User: What chemical problem does this site on bacterial 6-carboxy-5,6,7,8-tetrahydropterin synthase pose for a 94-residue minibinder?

Target sequence: MHTSITKSFRFDASHLLEWHAGACANLHGHGYRVEVTVIGEPDDNGIVLDFDEIDQIVTSEVIEALDHTHLNDLIENPTAELIAAWIFEKLAKSLAGLAAVRIYESPDTWAEVRG

Starting binder: QTVSDYNLKNYDMEIVYISKPNDIALIIAFDEITEKYSFFEYNFKTETLDIIAESDSYSDIYDFTEKYAEQFGFDFSKDSYDMEYFIYIFDLFR

Predicted structure:
């Protein structure tokens, strides 16, 4: 039985998309929400992966790197899609069972990268 | 109105524009409790936050924000050197 678990994170950052015709061509900021999904089989204690371990890894490798930053310094063309891809690639080496990264730029607008 | 007149910690915010010459930030925020979008103007000089519009629809509030922003011309921040203004607003909402 494959079970997924998800933990949510937030960071605030600025970005710009020079090619864009609208507001995104100016320096622009979001409170981003990130959902990190891990898939696996529950162990003898009934857990796939400890949520505290997910929290520690994502905070140290992603949130601390992105929060209060200008994303263009770290990510070329930081669209929601490419930010999610950057996060996925960053976490893939340290989170066993990483299945998806979803990033929200607004409450109902998101991009998702799946492994 | 003052920043303390709002419960900003319940908001999911987007800084749409900052105009340094006009000392303003234009912000769209979603209140997770009321489920409404508010368009704020923050004035860095007076340190005031004012609601300019509210809507249940993101697209409607965004279109309003774009129209409202025209009065400031096209002199909005385009450089990470202005990041300190963004950080200040991030901290207001956290």
């Amino acid at each position: 039985m494959h079970t997924s678990i998800t933990k949510s994170f937030r960071f605030d950052a600025s970005h710009l998309l020079e090619w864009h015709a609208g507001a995104c061509a100016n320096l622009h900021g979001h409170g981003y929400r990130v959902e990190v999904t891990v898939i696996g089989e529950p162990d003898d204690n009934g857990i796939v992966l400890d949520f505290d371990e997910i929290d520690q890894i994502v905070t140290s490798e992603v949130i601390e790197a992105l929060d209060h930053t200008h994303l263009n310094d770290l990510i070329e063309n930081p669209t929601a899609e490419l930010i999610a891809a950057w996060i996925f690639e960053k976490l893939a080496k340290s989170l066993a069972g990483l299945a998806a990264v979803r990033i929200y730029e607004s409450p109902d607008t998101w991009a998702e990268v799946r492994g | 109105q003052t920043v303390s007149d709002y419960n900003l910690k319940n908001y999911d915010m987007e800084i749409v524009y900052i105009s340094k010459p006009n000392d303003i930030a234009l912000i769209i925020a979603f209140d997770e409790i009321t489920e409404k979008y508010s368009f704020f103007e923050y004035n860095f000089k007076t340190e005031t936050l004012d609601i300019i519009a509210e809507s249940d629809s993101y697209s409607d509030i965004y279109d309003f924000t774009e129209k409202y922003a025209e009065q400031f011309g096209f002199d909005f921040s385009k450089d990470s050197y202005d990041m300190e203004y963004f950080i200040y607003i991030f901290d207001l909402f956290r």

Reply: The site combines exposed strand backbone with histidines, charged side chains and a few nonpolar patches, so a binder must compensate for the water it displaces from polar groups. The starting design pairs its first strand with target G29 and G31 and lays its second helix across target D12, S14, L27 and H68. All structures and binding outcomes here are computed predictions, not measurements.

User: Where does the Y37Q/D79E variant stand relative to the starting baseline?

Reply: Level with it in predicted binding. Binder Y37, on strand 3, only grazes target P107 and D108, and glutamine makes no lasting contact. Either acid at loop position 79 just brushes target L27, so there seems little to lose. Binder M83 gains packing on target H70, but the baseline stays.

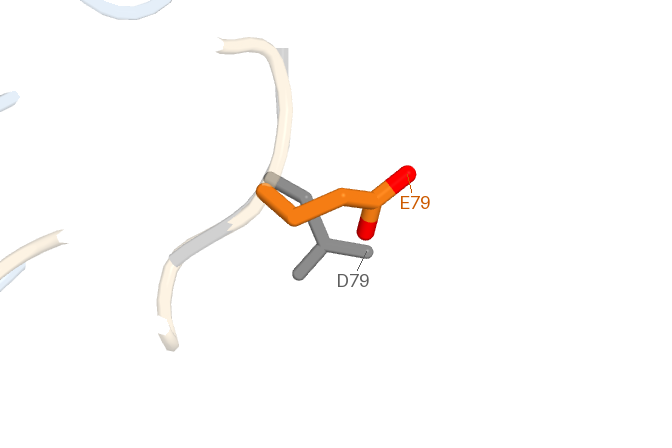
D79E has no target residue near enough to draw; close-ups show old side chains in gray, new ones in orange and target residues in blue. Each close-up shows one of several predicted models, with close polar atoms joined by dashes; only those that persist from model to model count as bonds in the text.

User: Does E14S/F86S disrupt association with the target?

Reply: No, predicted association is about the same. Binder F86, on helix 2, covers target S14, L27, H28 and G29, all of which serine gives up. On strand 1, the other serine replaces glutamate's packing on target H30 with hydrogen bonds to target H30 and E105, and the backbone pairing shifts. These changes may offset each other. Neither mutation is kept.

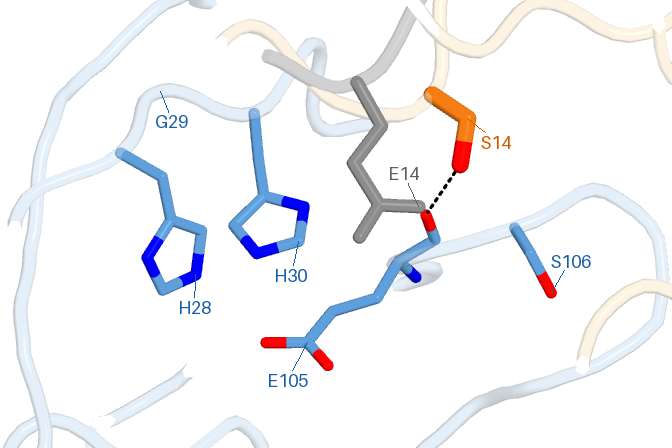
E14S is shown with target H28, G29, H30, E105 and S106.

User: Tell me whether S77G/F86E gains or loses affinity.

Reply: It loses a great deal of predicted affinity. In the baseline, binder loop residue S77 rests on target L27 and bonds to its backbone. The variant has no reliable modelled pose, so contacts cannot explain the loss. Glycine may loosen the loop, and glutamate may be costly to bury where the ring sits.

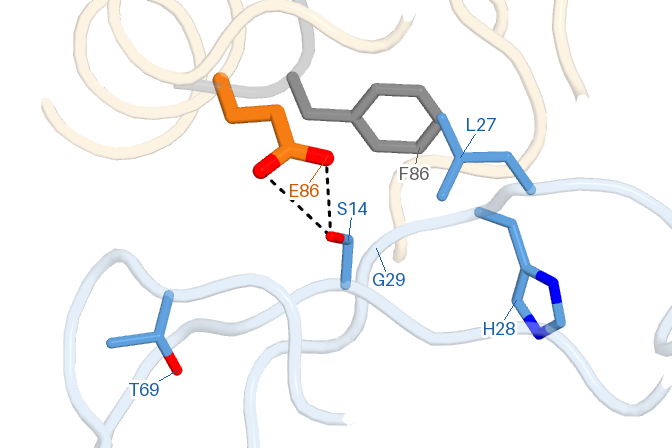
F86E is shown with target S14, L27, H28, G29 and T69.

User: How does I15D/D23N fare against the baseline?

Reply: Far better in the predictions, and it becomes the baseline. On strand 1, binder I15 pairs with the backbone of target G29, whereas aspartate hydrogen-bonds to target H30. The pairing slides by one residue: binder E14 and V16 take over target G31 and G29 from binder M13 and I15. Binder E14 also replaces F30 against target P107.

Binder position 23, on strand 2, has no stable contact either way. A polar partner for the histidine and a better strand alignment are plausible causes, though neither mutation is tested alone.

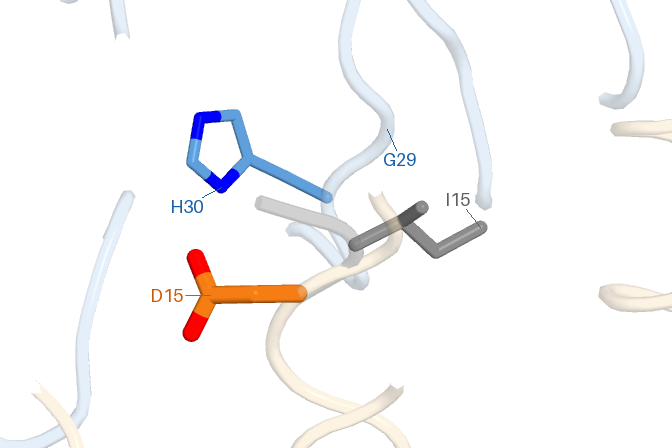
I15D is shown with target G29 and H30.

User: Tell me what F86L/R94K does to affinity.

Reply: It lowers predicted affinity. Leucine reaches only target L27, losing the ring's hold on target S14, H28 and G29. The binder's terminal R94 forms salt bridges with target D12 and D67, while lysine here merely skims target D67 and H68. Both replacements keep their chemical class, but may lack the reach.

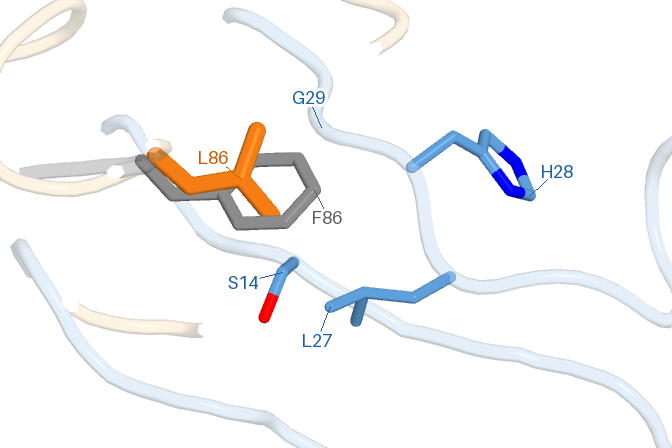
F86L is shown with target S14, L27, H28 and G29.

User: Where does E66D/F86A stand against the baseline?

Reply: Behind it, as modelled. Alanine retains none of the packing of binder F86, and binder F90 comes away from target H68. On helix 1, the new aspartate turns a glancing contact with target A23 into a hydrogen bond to its backbone, and binder D15 gains one to target H28. These polar gains may not repay the lost packing.

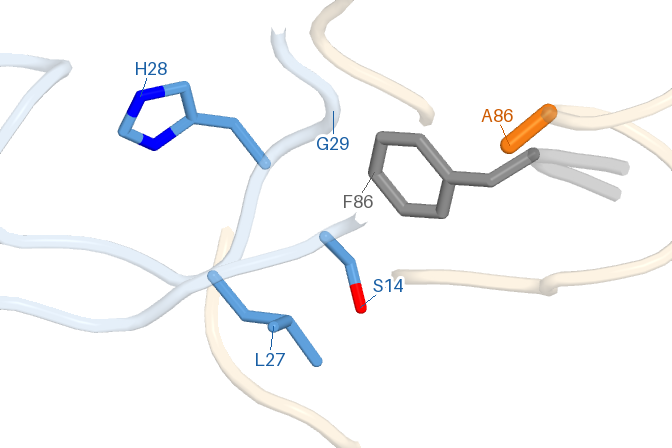
F86A is shown with target S14, L27, H28 and G29.

User: Does Y37S disrupt association?

Reply: No, computed association is essentially unaffected. Serine loses the tyrosine's packing on target P107, but binder F30 moves against that proline, so one ring may stand in for another. The baseline keeps Y37.

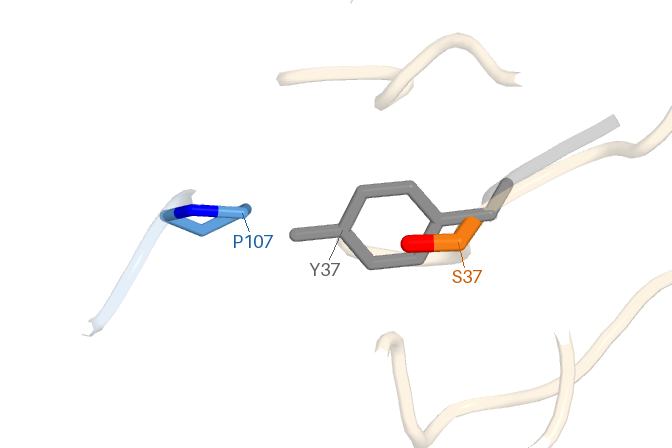
Y37S is shown with target P107.

User: Does Q71K/Y81L gain or lose affinity?

Reply: It gains predicted affinity, and both mutations enter the baseline. Binder loop residue Y81 has no lasting contact, whereas leucine settles against target L27 and H70. Nearby, binder F76 gains a backbone hydrogen bond with target L27 and binder K78 meets target L16. Binder R94 also adds a hydrogen bond to target H68.

Position 71, on the binder's first helix, stays out of contact. That suggests, without proving, that leucine's nonpolar fit helps seat the loop.

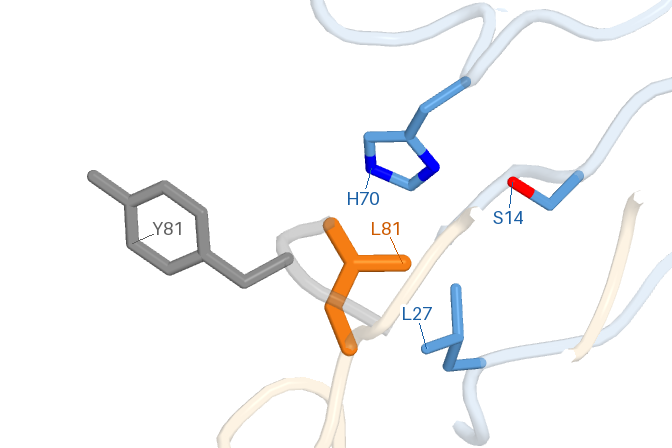
Y81L is shown with target S14, L27 and H70, with the old binder overlaid on the new pose.

User: How does the Y37F/L81K variant fare?

Reply: It is predicted to fare worse. Phenylalanine preserves the packing on target P107, but lysine abandons target L27 and H70. The loop also loses the bond from binder F76 to target L27 and the contacts of binder K78 with target L16 and E18. A charged side chain probably suits this patch less well than leucine.

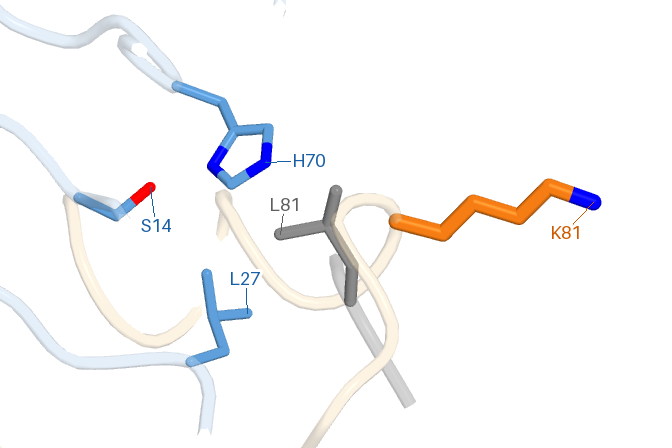
L81K is shown with target S14, L27 and H70.

User: What does F76V/R94M do to affinity?

Reply: It lowers computed affinity. Binder F76 lies against target N26 and bonds to the backbone of target L27, while valine hardly reaches either. Uncharged methionine cannot reproduce arginine's salt bridges to target D12 and D67, and it loses the hydrogen bond to target H68. Either mutation could account for the decline.

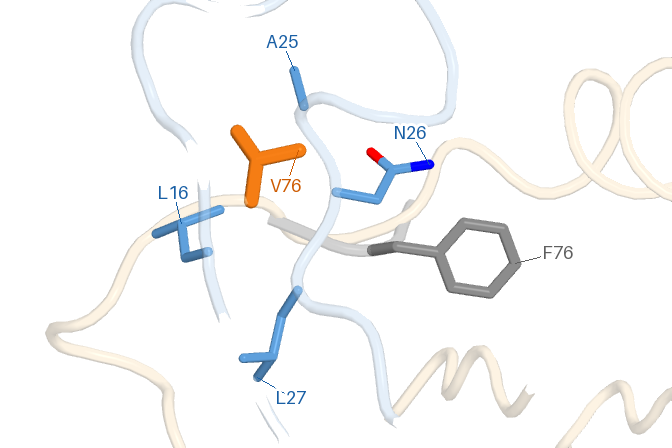
F76V is shown with target L16, A25, N26 and L27, with the old binder overlaid on the new pose.

User: Where does V16I stand relative to the baseline?

Reply: Behind it in predicted binding. This strand 1 position keeps its backbone bond with target G29, and isoleucine adds packing on that glycine. The contacts do not explain the loss, although the extra bulk may sit awkwardly between the paired strands.

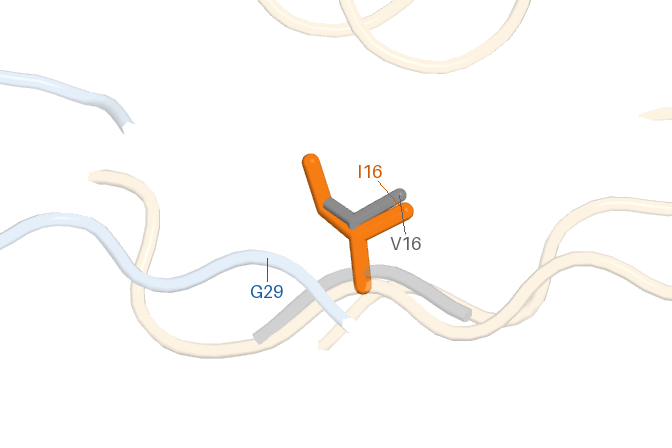
V16I is shown with target G29.

User: Does F90Y/D91N disrupt association?

Reply: Yes, predicted association is severely disrupted. On helix 2, tyrosine keeps the packing of binder F90 on target D12, A13, G29 and H68, and adds hydrogen bonds to the backbone of target A13 and S14. Asparagine loses the bond from binder D91 to target H68, and binder F76 loses its bond to target L27. Burying a hydroxyl or removing a charge may cost more than the new bonds return.

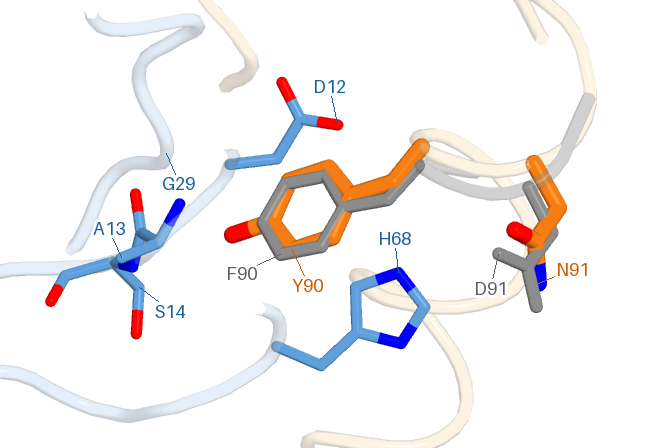
F90Y/D91N is shown with target D12, A13, S14, G29 and H68.

User: Tell me whether V16Q/F90S gains or loses affinity.

Reply: It loses modelled affinity. Glutamine keeps the backbone bond to target G29 and adds packing there. Serine exchanges the broad coverage of binder F90 for hydrogen bonds to target D12 and H68, packing only on the aspartate. Binder F86 shifts from target L27 toward target D12 and A13, and the binder loop loses its bonds to target L27 and E18. One ring seems unable to cover both patches, though glutamine may contribute too.

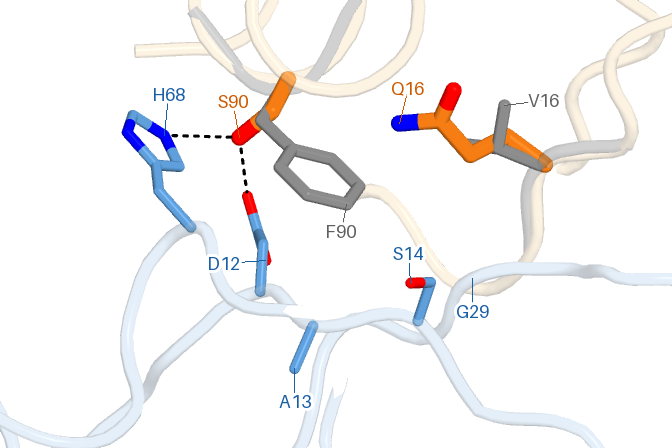
V16Q/F90S is shown with target D12, A13, S14, G29 and H68.

User: How does E66D/R94K fare against the baseline?

Reply: Far worse, by prediction. Either acid at binder position 66 only grazes target A23, and this time lysine retains arginine's links to target D12, D67 and H68. Binder E14 loses its packing on target P107, but that small change leaves so large a drop mostly unexplained.

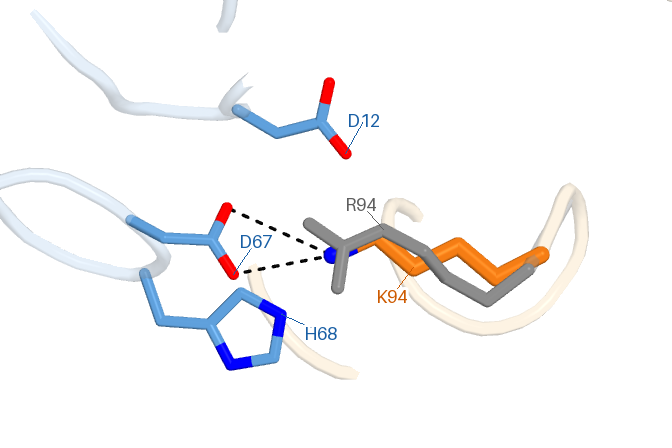
R94K is shown with target D12, D67 and H68.

User: Tell me what Y62M/D91N does to affinity.

Reply: It is expected to lower it. Methionine on helix 1 loses tyrosine's faint contact with target A23, while asparagine here keeps the hydrogen bond to target H68. Binder F76 and K78 lose links to target L27, L16 and E18. The loosened loop could be responsible, or a neutral amide may partner the histidine less well than aspartate.

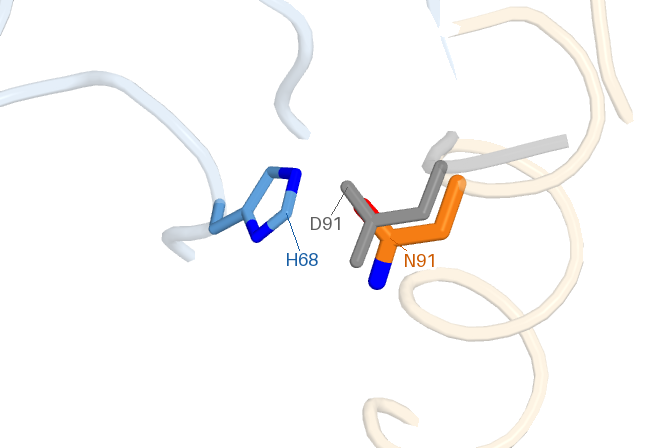
D91N is shown with target H68.

User: Where does the K78I/F86Y variant stand?

Reply: Behind the baseline in computed binding. Binder K78 offers a hydrocarbon stem for target L16 and a charge for target E18, and isoleucine engages neither. Tyrosine preserves the ring's packing and bonds to the backbone of target L27, but binder F76 loses its own bond there and binder L81 leaves target H70. The hydroxyl may compete with the loop, though its effect cannot be separated from losing the lysine.

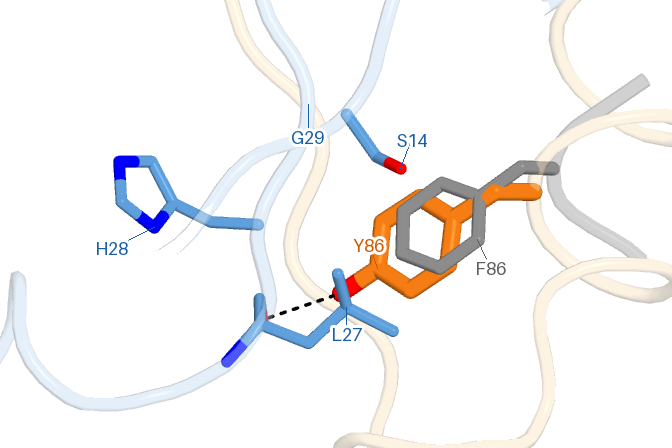
F86Y is shown with target S14, L27, H28 and G29.

User: Does S19D disrupt association?

Reply: No, predicted association is promoted, and the mutation joins the baseline. Neither serine nor aspartate at this strand 1 position holds a target contact, so the interface offers no direct explanation. Longer-range electrostatics or an effect on the binder's own fold is possible.

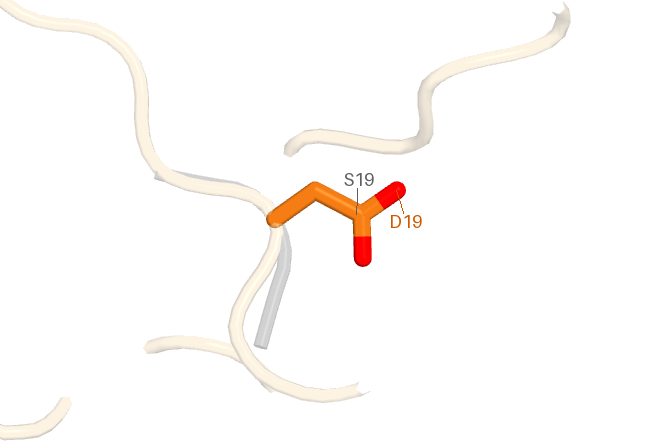
S19D is shown with no target residue near enough to draw.

User: Does Y58F/F76Y gain or lose affinity?

Reply: It loses predicted affinity. Binder Y58, on helix 1, touches target S106 and P107, while phenylalanine keeps only the serine contact. Tyrosine at binder position 76 still meets target N26 but lacks the backbone bond to target L27, and binder Y17 leaves target N26. Removing one hydroxyl and adding another may displace both rings.

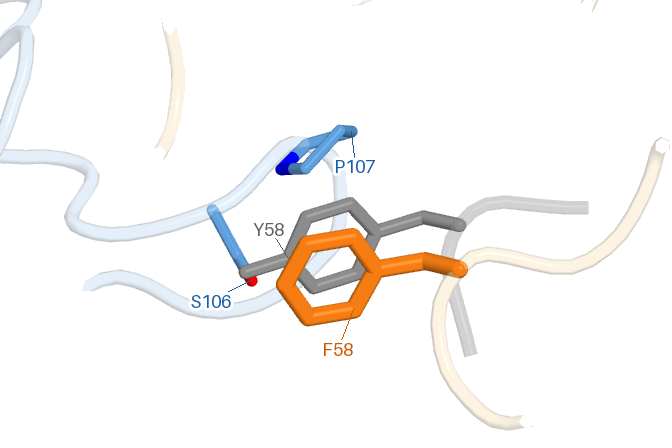
Y58F is shown with target S106 and P107.

User: Which design is best overall, and what does this target want from a binder?

Reply: The best carries I15D/S19D/D23N/Q71K/Y81L and is predicted to bind far better than the start, with a confidently modelled interface.

Final sequence: QTVSDYNLKNYDMEDVYIDKPNNIALIIAFDEITEKYSFFEYNFKTETLDIIAESDSYSDIYDFTEKYAEKFGFDFSKDSLDMEYFIYIFDLFR

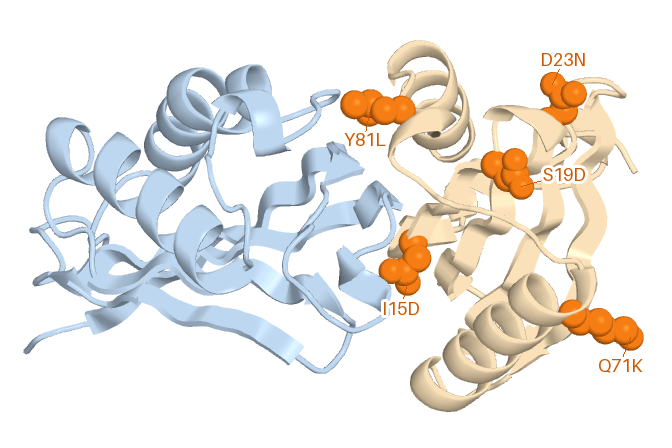
The final complex is shown with the target in pale blue, the binder in pale orange and side chains that differ from the start as orange spheres.

The predictions favor a binder strand paired through E14 and V16 with target G31 and G29, and an aspartate between them to hydrogen-bond with target H30. Valine is preferred to isoleucine at binder position 16, and aspartate to serine at 19, despite its lack of contact.

In the binder loop, they favor F76 against target N26 and L27, a lysine at 78 spanning target L16 and E18, and a nonpolar leucine at 81 on target L27 and H70. On helix 2, they favor phenylalanines at 86 and 90 over the surface around target G29, followed by binder D91 for target H68 and binder R94 for target D12 and D67. Binder Y58 covers target S106 and P107, while binder position 37 tolerates change.

They weigh against a charge at binder position 81 or 86, added hydroxyls on the interface phenylalanines, and replacement of binder D91 or R94. Shrinking the helix 2 rings is generally unfavorable too, although E14S/F86S is tolerated in the starting design. Most of these preferences are inferred from paired mutations. Extra hydrogen bonds alone are a poor guide, since several variants gain them while losing predicted affinity.